# Side-chain substitutions in a minibinder against an Omp19 domain protein

A proline flanked by two acidic residues sits on a loop of the target, an alkaline proteinase inhibitor/outer membrane lipoprotein Omp19 domain-containing protein. The starting binder was a helical miniprotein of 67 residues. All structures and binding effects described here were predicted by computer, and none was measured.

Target sequence: MIHNGCTYRTIAWLLVTFMMFFGDLAMASSLKLADPSQLAGKWQATLIANGGSPESQASTVCTLVLHANQTLGEGAECLSAWLGEQTTGWFTEPDGLAITGPEGSKVLFFSQHRDGFYQSTLKSGLIITLQR

Starting binder: SNMSPEDEEEIAYLVEEIERRVRELPLSQEAKEDIAELLYYVKFAGYSAERYFRIISMIFAFIAANA

Here is the predicted structure of the unmutated complex.
């Protein structure tokens, strides 16, 4: 018989123990959500092949501009072409940043891997990176 | 989605347990508020299980560095 209270407490303690033991120490410095002004500016967006059956080009590079008012500037059309969807805006999330379309819904999510480096792996296996 | 309704319930209970435990930790008030804000965001965001665990790992690493 499974007891919700006992199972819940056991799972919570095990997760705390494992996460502290196996946690990524590089991510210990701050939990504050990045303000858009901190990420605004020019980024190098790179579309690269992931192992498998990628497109014919190994990598393609565009300059992508993130404006502080959460709109995309230069490079938005380039990113749209890679995705096959319109991209017009962006916003920050605790673990990365999201690209939005004209209606405001998320089109793409980039995980933060380190300061100044974001990555998204598409369902096709292609990878897009943002670096500065 | 990788998340079943049962997984969502377990994550909700985990988030609530972390909220309770954080109040008792030897952390600054600012650190406690930062954790609480992030837990609030996670609670309502509806992310995949993978992203939930990544964010929870960030919180635990922060606690380990600041406790």
């Amino acid at each position: 018989m499974i007891h919700n209270g006992c199972t819940y407490r056991t799972i919570a303690w095990l997760l705390v123990t494992f996460m502290m033991f196996f946690g990524d120490l590089a991510m210990a410095s701050s939990l504050k959500l990045a303000d858009p002004s901190q990420l605004a500016g020019k980024w190098q967006a790179t579309l690269i092949a992931n192992g498998g059956s990628p497109e014919s080009q190994a990598s393609t590079v565009c300059t992508l501009v993130l404006h502080a008012n959460q709109t995309l500037g230069e490079g938005a059309e380039c990113l749209s072409a890679w995705l096959g969807e319109q991209t017009t805006g962006w916003f920050t999330e605790p673990d990365g940043l999201a690209i939005t379309g004209p209606e405001g819904s998320k089109v793409l999510f980039f995980s933060q891997h380190r300061d100044g480096f974001y990555q998204s792996t598409l369902k096709s296996g292609l990878i897009i990176t943002l670096q500065r | 989605s990788n998340m079943s309704p049962e997984d969502e319930e377990e994550i909700a209970y985990l988030v609530e347990e972390i909220e309770r435990r954080v109040r008792e930790l030897p952390l600054s008030q600012e650190a406690k508020e930062d954790i609480a804000e992030l837990l609030y965001y996670v609670k309502f965001a509806g992310y995949s299980a993978e992203r939930y665990f990544r964010i929870i790992s960030m919180i635990f690493a922060f606690i380990a560095a600041n406790a």

The binder's second and third helices met the target's Leu31 and Lys32 and its Glu93, Pro94 and Asp95. The third also touched a hydrophobic target helix around Leu15. Each design was made by substituting binder residues in the running best, and was compared with it.

Design 1. Leu38 to Phe, with Phe62 to Tyr, came out ahead in the prediction and became the running best. Leu38 had packed against the target's Leu31 and Pro94, and the broader ring also reached Lys32 and Leu33. Tyr62 kept the target's Ser30 and Leu31 but lost Ser29. Fuller packing at 38 is a plausible cause, though two residues changed and the binder shifted.

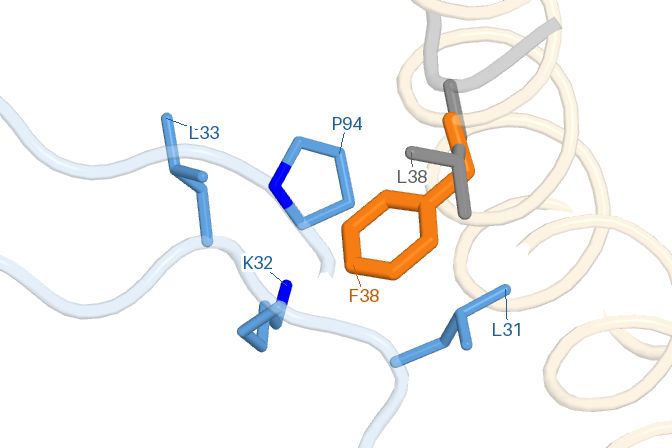
Leu38 to Phe beside the target's Leu31, Lys32, Leu33 and Pro94, with the old side chain gray, the new one orange and target residues blue. Here and below, any dashes link polar atoms that lie close in one sampled model; the description keeps to bonds found in a majority of the models.

Design 2. Phe38 to Pro was predicted to bind far worse. No reliable binding arrangement emerged. Proline cannot span the target's Leu31 and Pro94 as the ring did, and it probably also disturbed the binder's second helix.

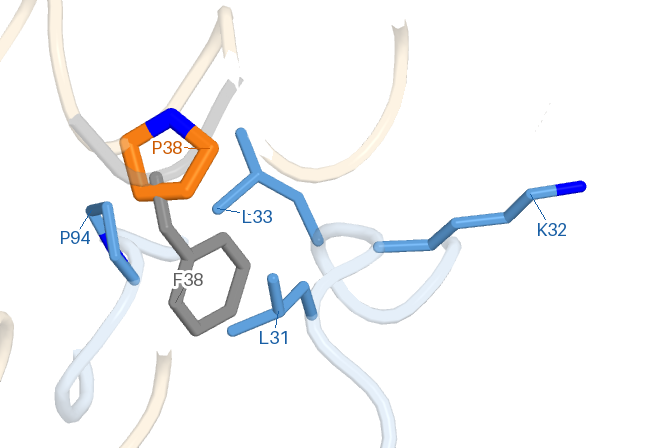
Phe38 to Pro near the target's Leu31, Lys32, Leu33 and Pro94.

Design 3. With Glu10 to Asp, predicted affinity was lower. The shorter acid traded packing against the target's Tyr8 for a hydrogen bond to His3, apparently an unfavorable exchange.

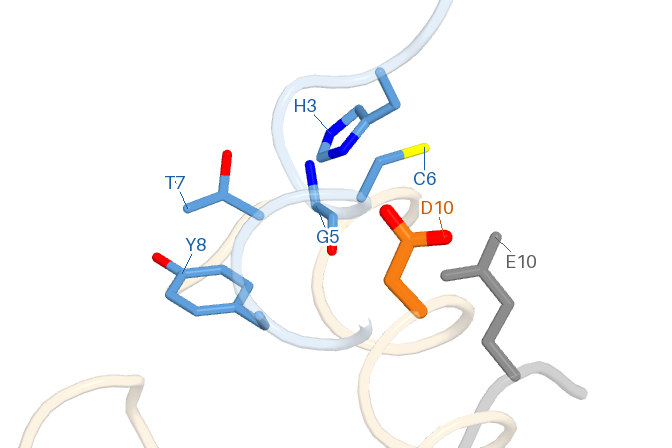
Glu10 to Asp near the target's His3 and Tyr8.

Design 4. Asp34 to Asn, with Ile59 to Ala, came out far behind in the prediction. Both original residues had touched the target's Leu31, and Asp34 had formed a salt bridge with Lys32. The complex became uncertain, perhaps through lost charge, lost hydrophobic bulk or both.

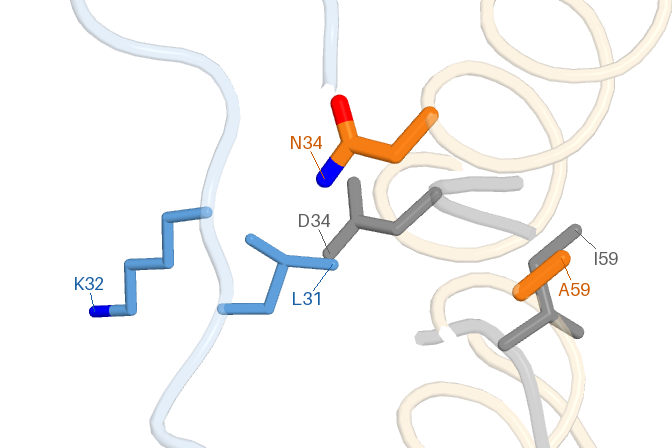
Asp34 to Asn and Ile59 to Ala near the target's Leu31 and Lys32.

Design 5. Phe38 to Trp and Phe60 to Lys were far inferior by the score, and the binder could not be placed confidently. Tryptophan may have been too bulky between the target's Leu31 and Pro94. Lysine brought a charge to where Phe60 had met the target's nonpolar Leu15, Val16 and Met19.

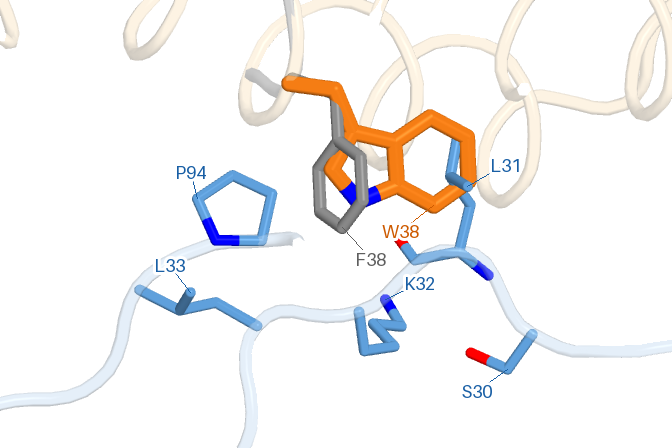
Phe38 to Trp, laid onto the earlier pose, near the target's Leu31 and Pro94.

Design 6. Combining Ile35 to Lys, Phe38 to Leu and Phe60 to Tyr gave far lower predicted affinity. No dependable pose remained. Leu38 and a ring at 60 had both been present at the start, so suspicion falls on the charge replacing Ile35 against the target's Leu31, although it was not tested alone.

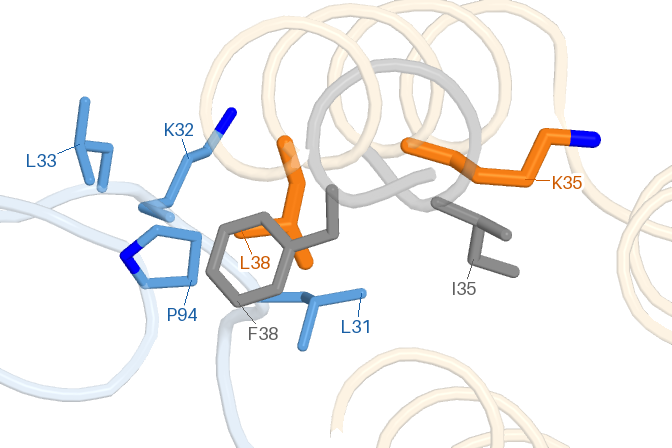
Phe38 to Leu and Ile35 to Lys, laid onto the earlier pose, near the target's Leu31 and Pro94.

Design 7. Arg21 to Leu, Phe38 to Ser and Phe60 to Leu were together predicted to bind far worse. Arg21 had rested on the target's Trp13 and Val16, but the new contacts could not be trusted. Both leucines faced a hydrophobic helix, making the small, polar serine opposite the target's Leu31 and Pro94 the likelier problem.

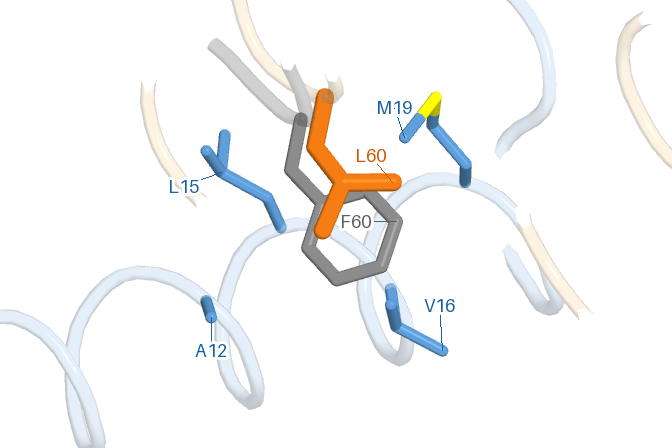
Phe60 to Leu near the target's Leu15, Val16 and Met19.

Design 8. Tyr13 to His, Phe60 to Met and Tyr62 to Trp came out far behind in the prediction. The original rings had packed against the target's Arg9, the helix around Leu15, and Ser30 and Leu31, respectively. Without a credible new pose, the cause remained open.

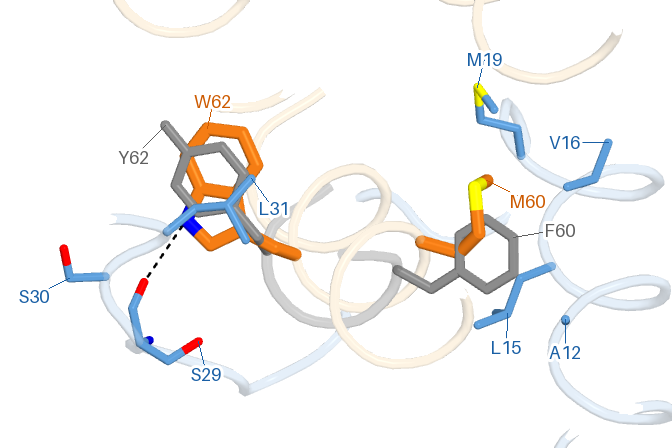
Phe60 to Met and Tyr62 to Trp near the target's Leu15, Met19, Ser30 and Leu31.

Design 9. Ala65 to Glu was predicted to bind far better and became the running best. Alanine had grazed the target's Met27, while glutamate brushed the loop from Ala26 to Ser29. The binder's Arg54 gained packing on the target's Asp95, but its Glu10, Leu14 and Met58 lost contacts. These small changes do not explain so large a gain.

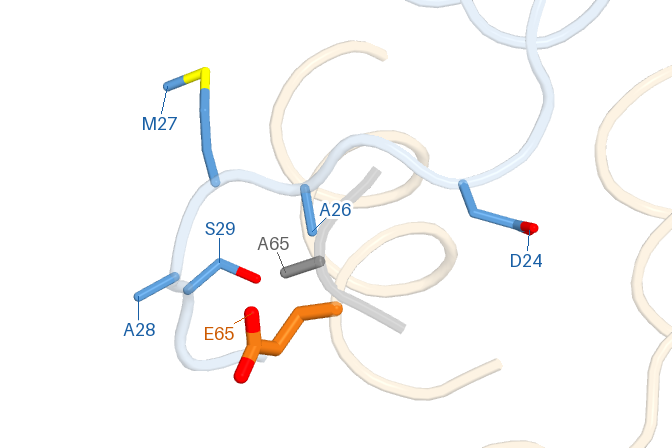
Ala65 to Glu beside the target's Ala26, Met27, Ala28 and Ser29.

Design 10. Predicted affinity was far lower with Tyr47 to Arg, Ser57 to Ile and Ala61 to Leu. Tyr47 had packed on and hydrogen-bonded to the target's Glu93. Arginine might suit that acid, yet no convincing complex formed. The larger residues at 57 and 61 may have crowded the target's Ile11, Ala12 and Leu15.

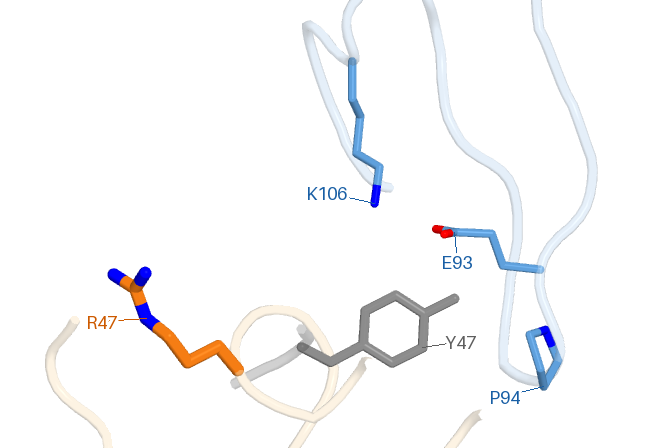
Tyr47 to Arg, laid onto the earlier pose, near the target's Glu93, Pro94 and Lys106.

Design 11. Arg54 to Gln was far inferior by the score. Arginine had lain against the target's Tyr8 and Asp95 and hydrogen-bonded to Ser111 and the Gln112 backbone. This substitution alone left the pose unresolved, suggesting that reach or positive charge mattered here.

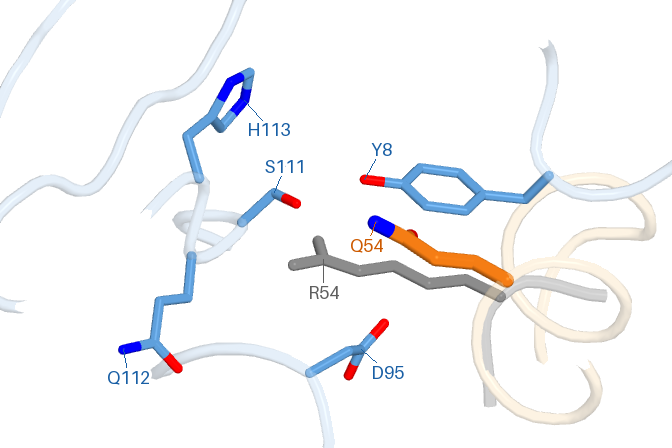
Arg54 to Gln, laid onto the earlier pose, near the target's Asp95, Ser111 and Gln112.

Design 12. Tyr47 to Lys, Ala61 to Asp and Ala64 to Asp were predicted to bind far worse. The binder had no trustworthy placement. It had lost the ring that met the target's Glu93 and gained two acids near the target's Leu15 and Met19, where burying charge would probably be costly.

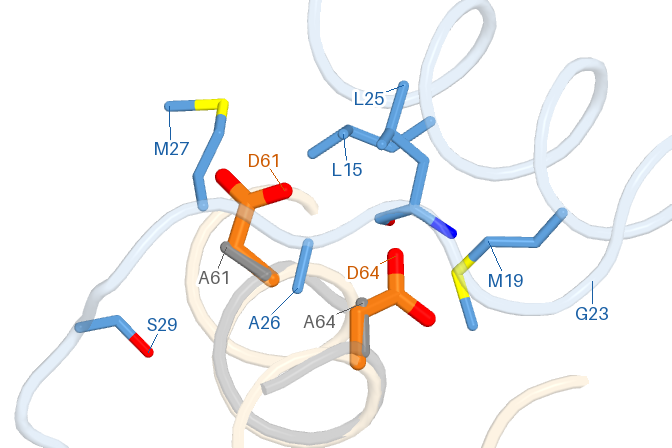
Ala61 to Asp and Ala64 to Asp, laid onto the earlier pose, near the target's Leu15 and Met19.

Design 13. Arg21 to Ile, Phe38 to Gly and Phe53 to His came out far behind in the prediction. The binder shifted, and none of the new residues held a steady contact. Arg21 had only skimmed the target, so losing Phe38 from the target's Leu31 and Pro94, or Phe53 from its Tyr8 and Arg9, probably mattered more.

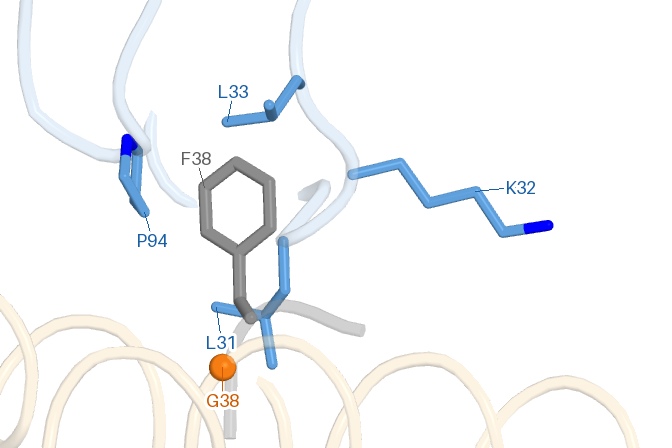
Phe38 to Gly near the target's Leu31, Lys32, Leu33 and Pro94.

Design 14. With Arg21 to Leu, Tyr52 to Lys and Phe60 to Gly, predicted affinity was higher, making this the running best. In a shifted pose, Leu21 packed on the target's Thr10 and Leu14, and the binder's Met58 regained Pro94. Position 52 stayed clear of the target, position 60 let go of Leu15 and Val16, and Arg54 lost its hydrogen bonds. The new nonpolar packing may have compensated. Evidently Phe60 was dispensable in this combination.

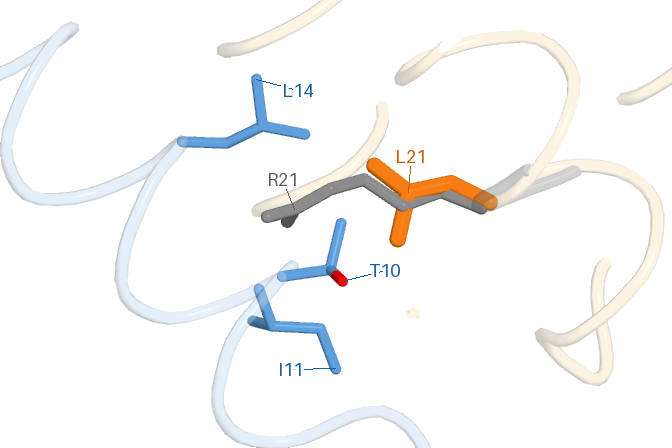
Arg21 to Leu beside the target's Thr10, Ile11 and Leu14, with the old binder laid onto the new pose.

Design 15. Tyr13 to Asp, Pro26 to Lys and Glu37 to Tyr came out about level in the prediction, and were not kept. Position 13 exchanged a glancing contact with the target's Trp13 for one with Arg9, and 26 remained out of contact. Tyr37 packed on the target's Leu33, and Arg54 recovered its hydrogen bonds while leaving Asp95, with no net benefit.

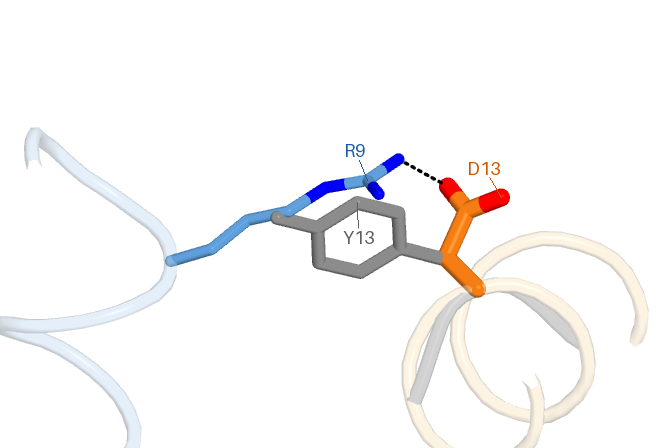
Tyr13 to Asp near the target's Arg9, with the old binder laid onto the new pose.

Design 16. Arg51 to His, Ser57 to Asn and Met58 to Ala were far inferior by the score. His51 kept the target's Phe109 and hydrogen-bonded to the Pro94 backbone, but the salt bridges to Glu93 and Asp95 vanished. Packing of 57 on the target's Phe22 and of 58 on Pro94 went too. A looser hold on the acidic loop is a likely explanation.

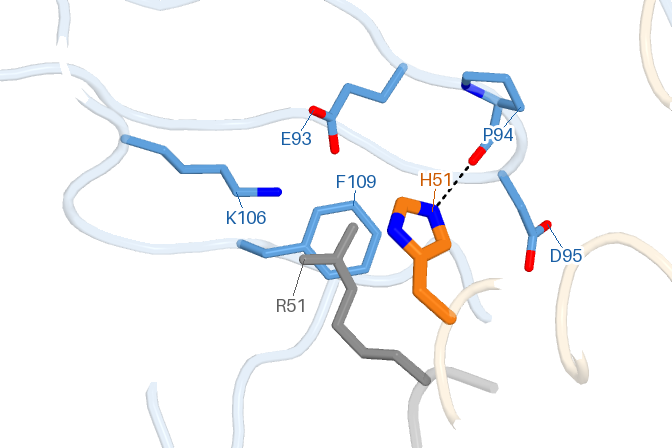
Arg51 to His near the target's Glu93, Pro94, Asp95 and Phe109.

Design 17. Ile35 to Val, Phe38 to Leu and Arg54 to Lys gave far lower predicted affinity. Val35 still touched the target's Leu31, and Lys54 kept Asp95 while adding hydrogen bonds to Ser111 and the Gln112 backbone. However, Leu38 reached only Leu31, and the binder's Met58 and Ile59 lost their packing. Those losses may have outweighed the new bonds.

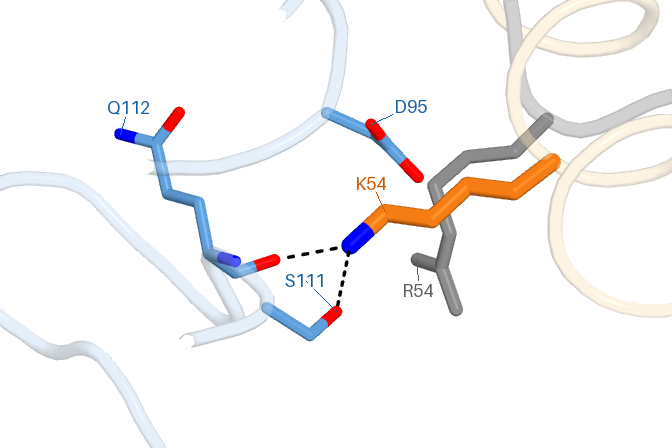
Arg54 to Lys near the target's Asp95, Ser111 and Gln112.

Design 18. Glu30 to Leu, Met58 to Gln and Tyr62 to Glu were predicted to bind far worse. Leu30 lost the salt bridge to the target's Lys32, and Gln58 replaced packing on Pro94 with a hydrogen bond to its backbone. Glu62 lost Ser30 and put a charge against the target's Leu31. New contacts from the binder's Glu10 to the target's Arg9 and Trp13 apparently could not compensate.

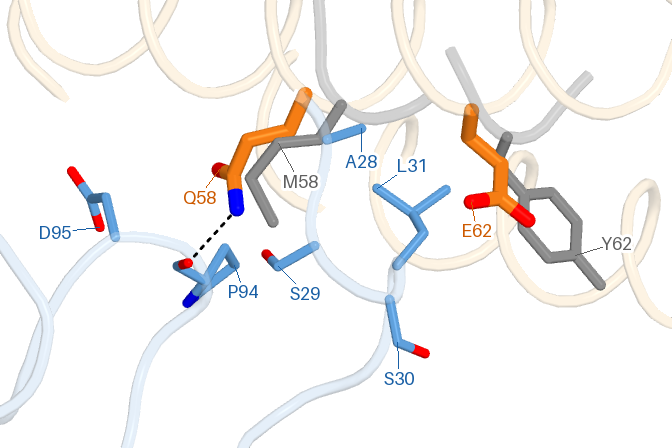
Met58 to Gln and Tyr62 to Glu near the target's Ser30, Leu31 and Pro94.

Design 14 was the best overall, with a confidently modelled interface and far higher predicted affinity than the start. It carried Arg21 to Leu, Leu38 to Phe, Tyr52 to Lys, Phe60 to Gly, Phe62 to Tyr and Ala65 to Glu.

Final binder: SNMSPEDEEEIAYLVEEIERLVRELPLSQEAKEDIAEFLYYVKFAGYSAERKFRIISMIGAYIAENA

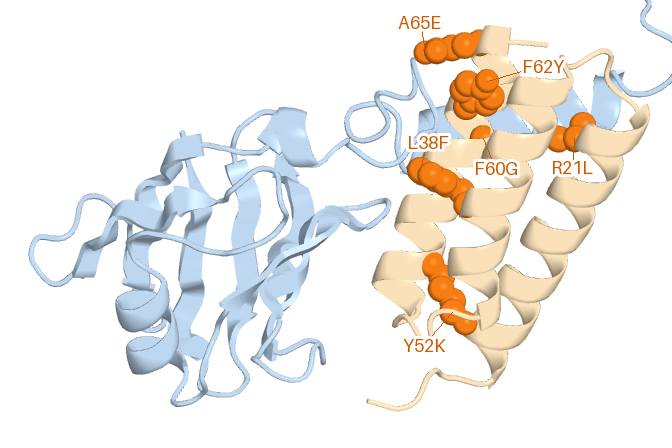
The final complex, with the target pale blue, the binder pale orange and side chains that differ from the start as orange spheres.

The predictions favor a binder that covers the target's Leu31 and Pro94 with hydrophobic side chains: Phe38 spanning both, supported by Ile35, Ile55, Met58, Ile59 and the rings of Tyr41 and Tyr62. Around this core they favor complementary charges, with Glu30 and Asp34 facing the target's Lys32, and Arg51 and Arg54 facing its acidic loop, where Tyr47 hydrogen-bonds to Glu93. Leu21 appeared to suit the target's helix, and Glu65 was strongly favored for unclear reasons.

They disfavor proline at 38 and glutamine at 54, and more mildly aspartate at 10. Combined substitutions also suggest avoiding small or oversized residues at 38, charges against the target's Leu31 or Leu15, and trading packing or salt bridges for extra hydrogen bonds.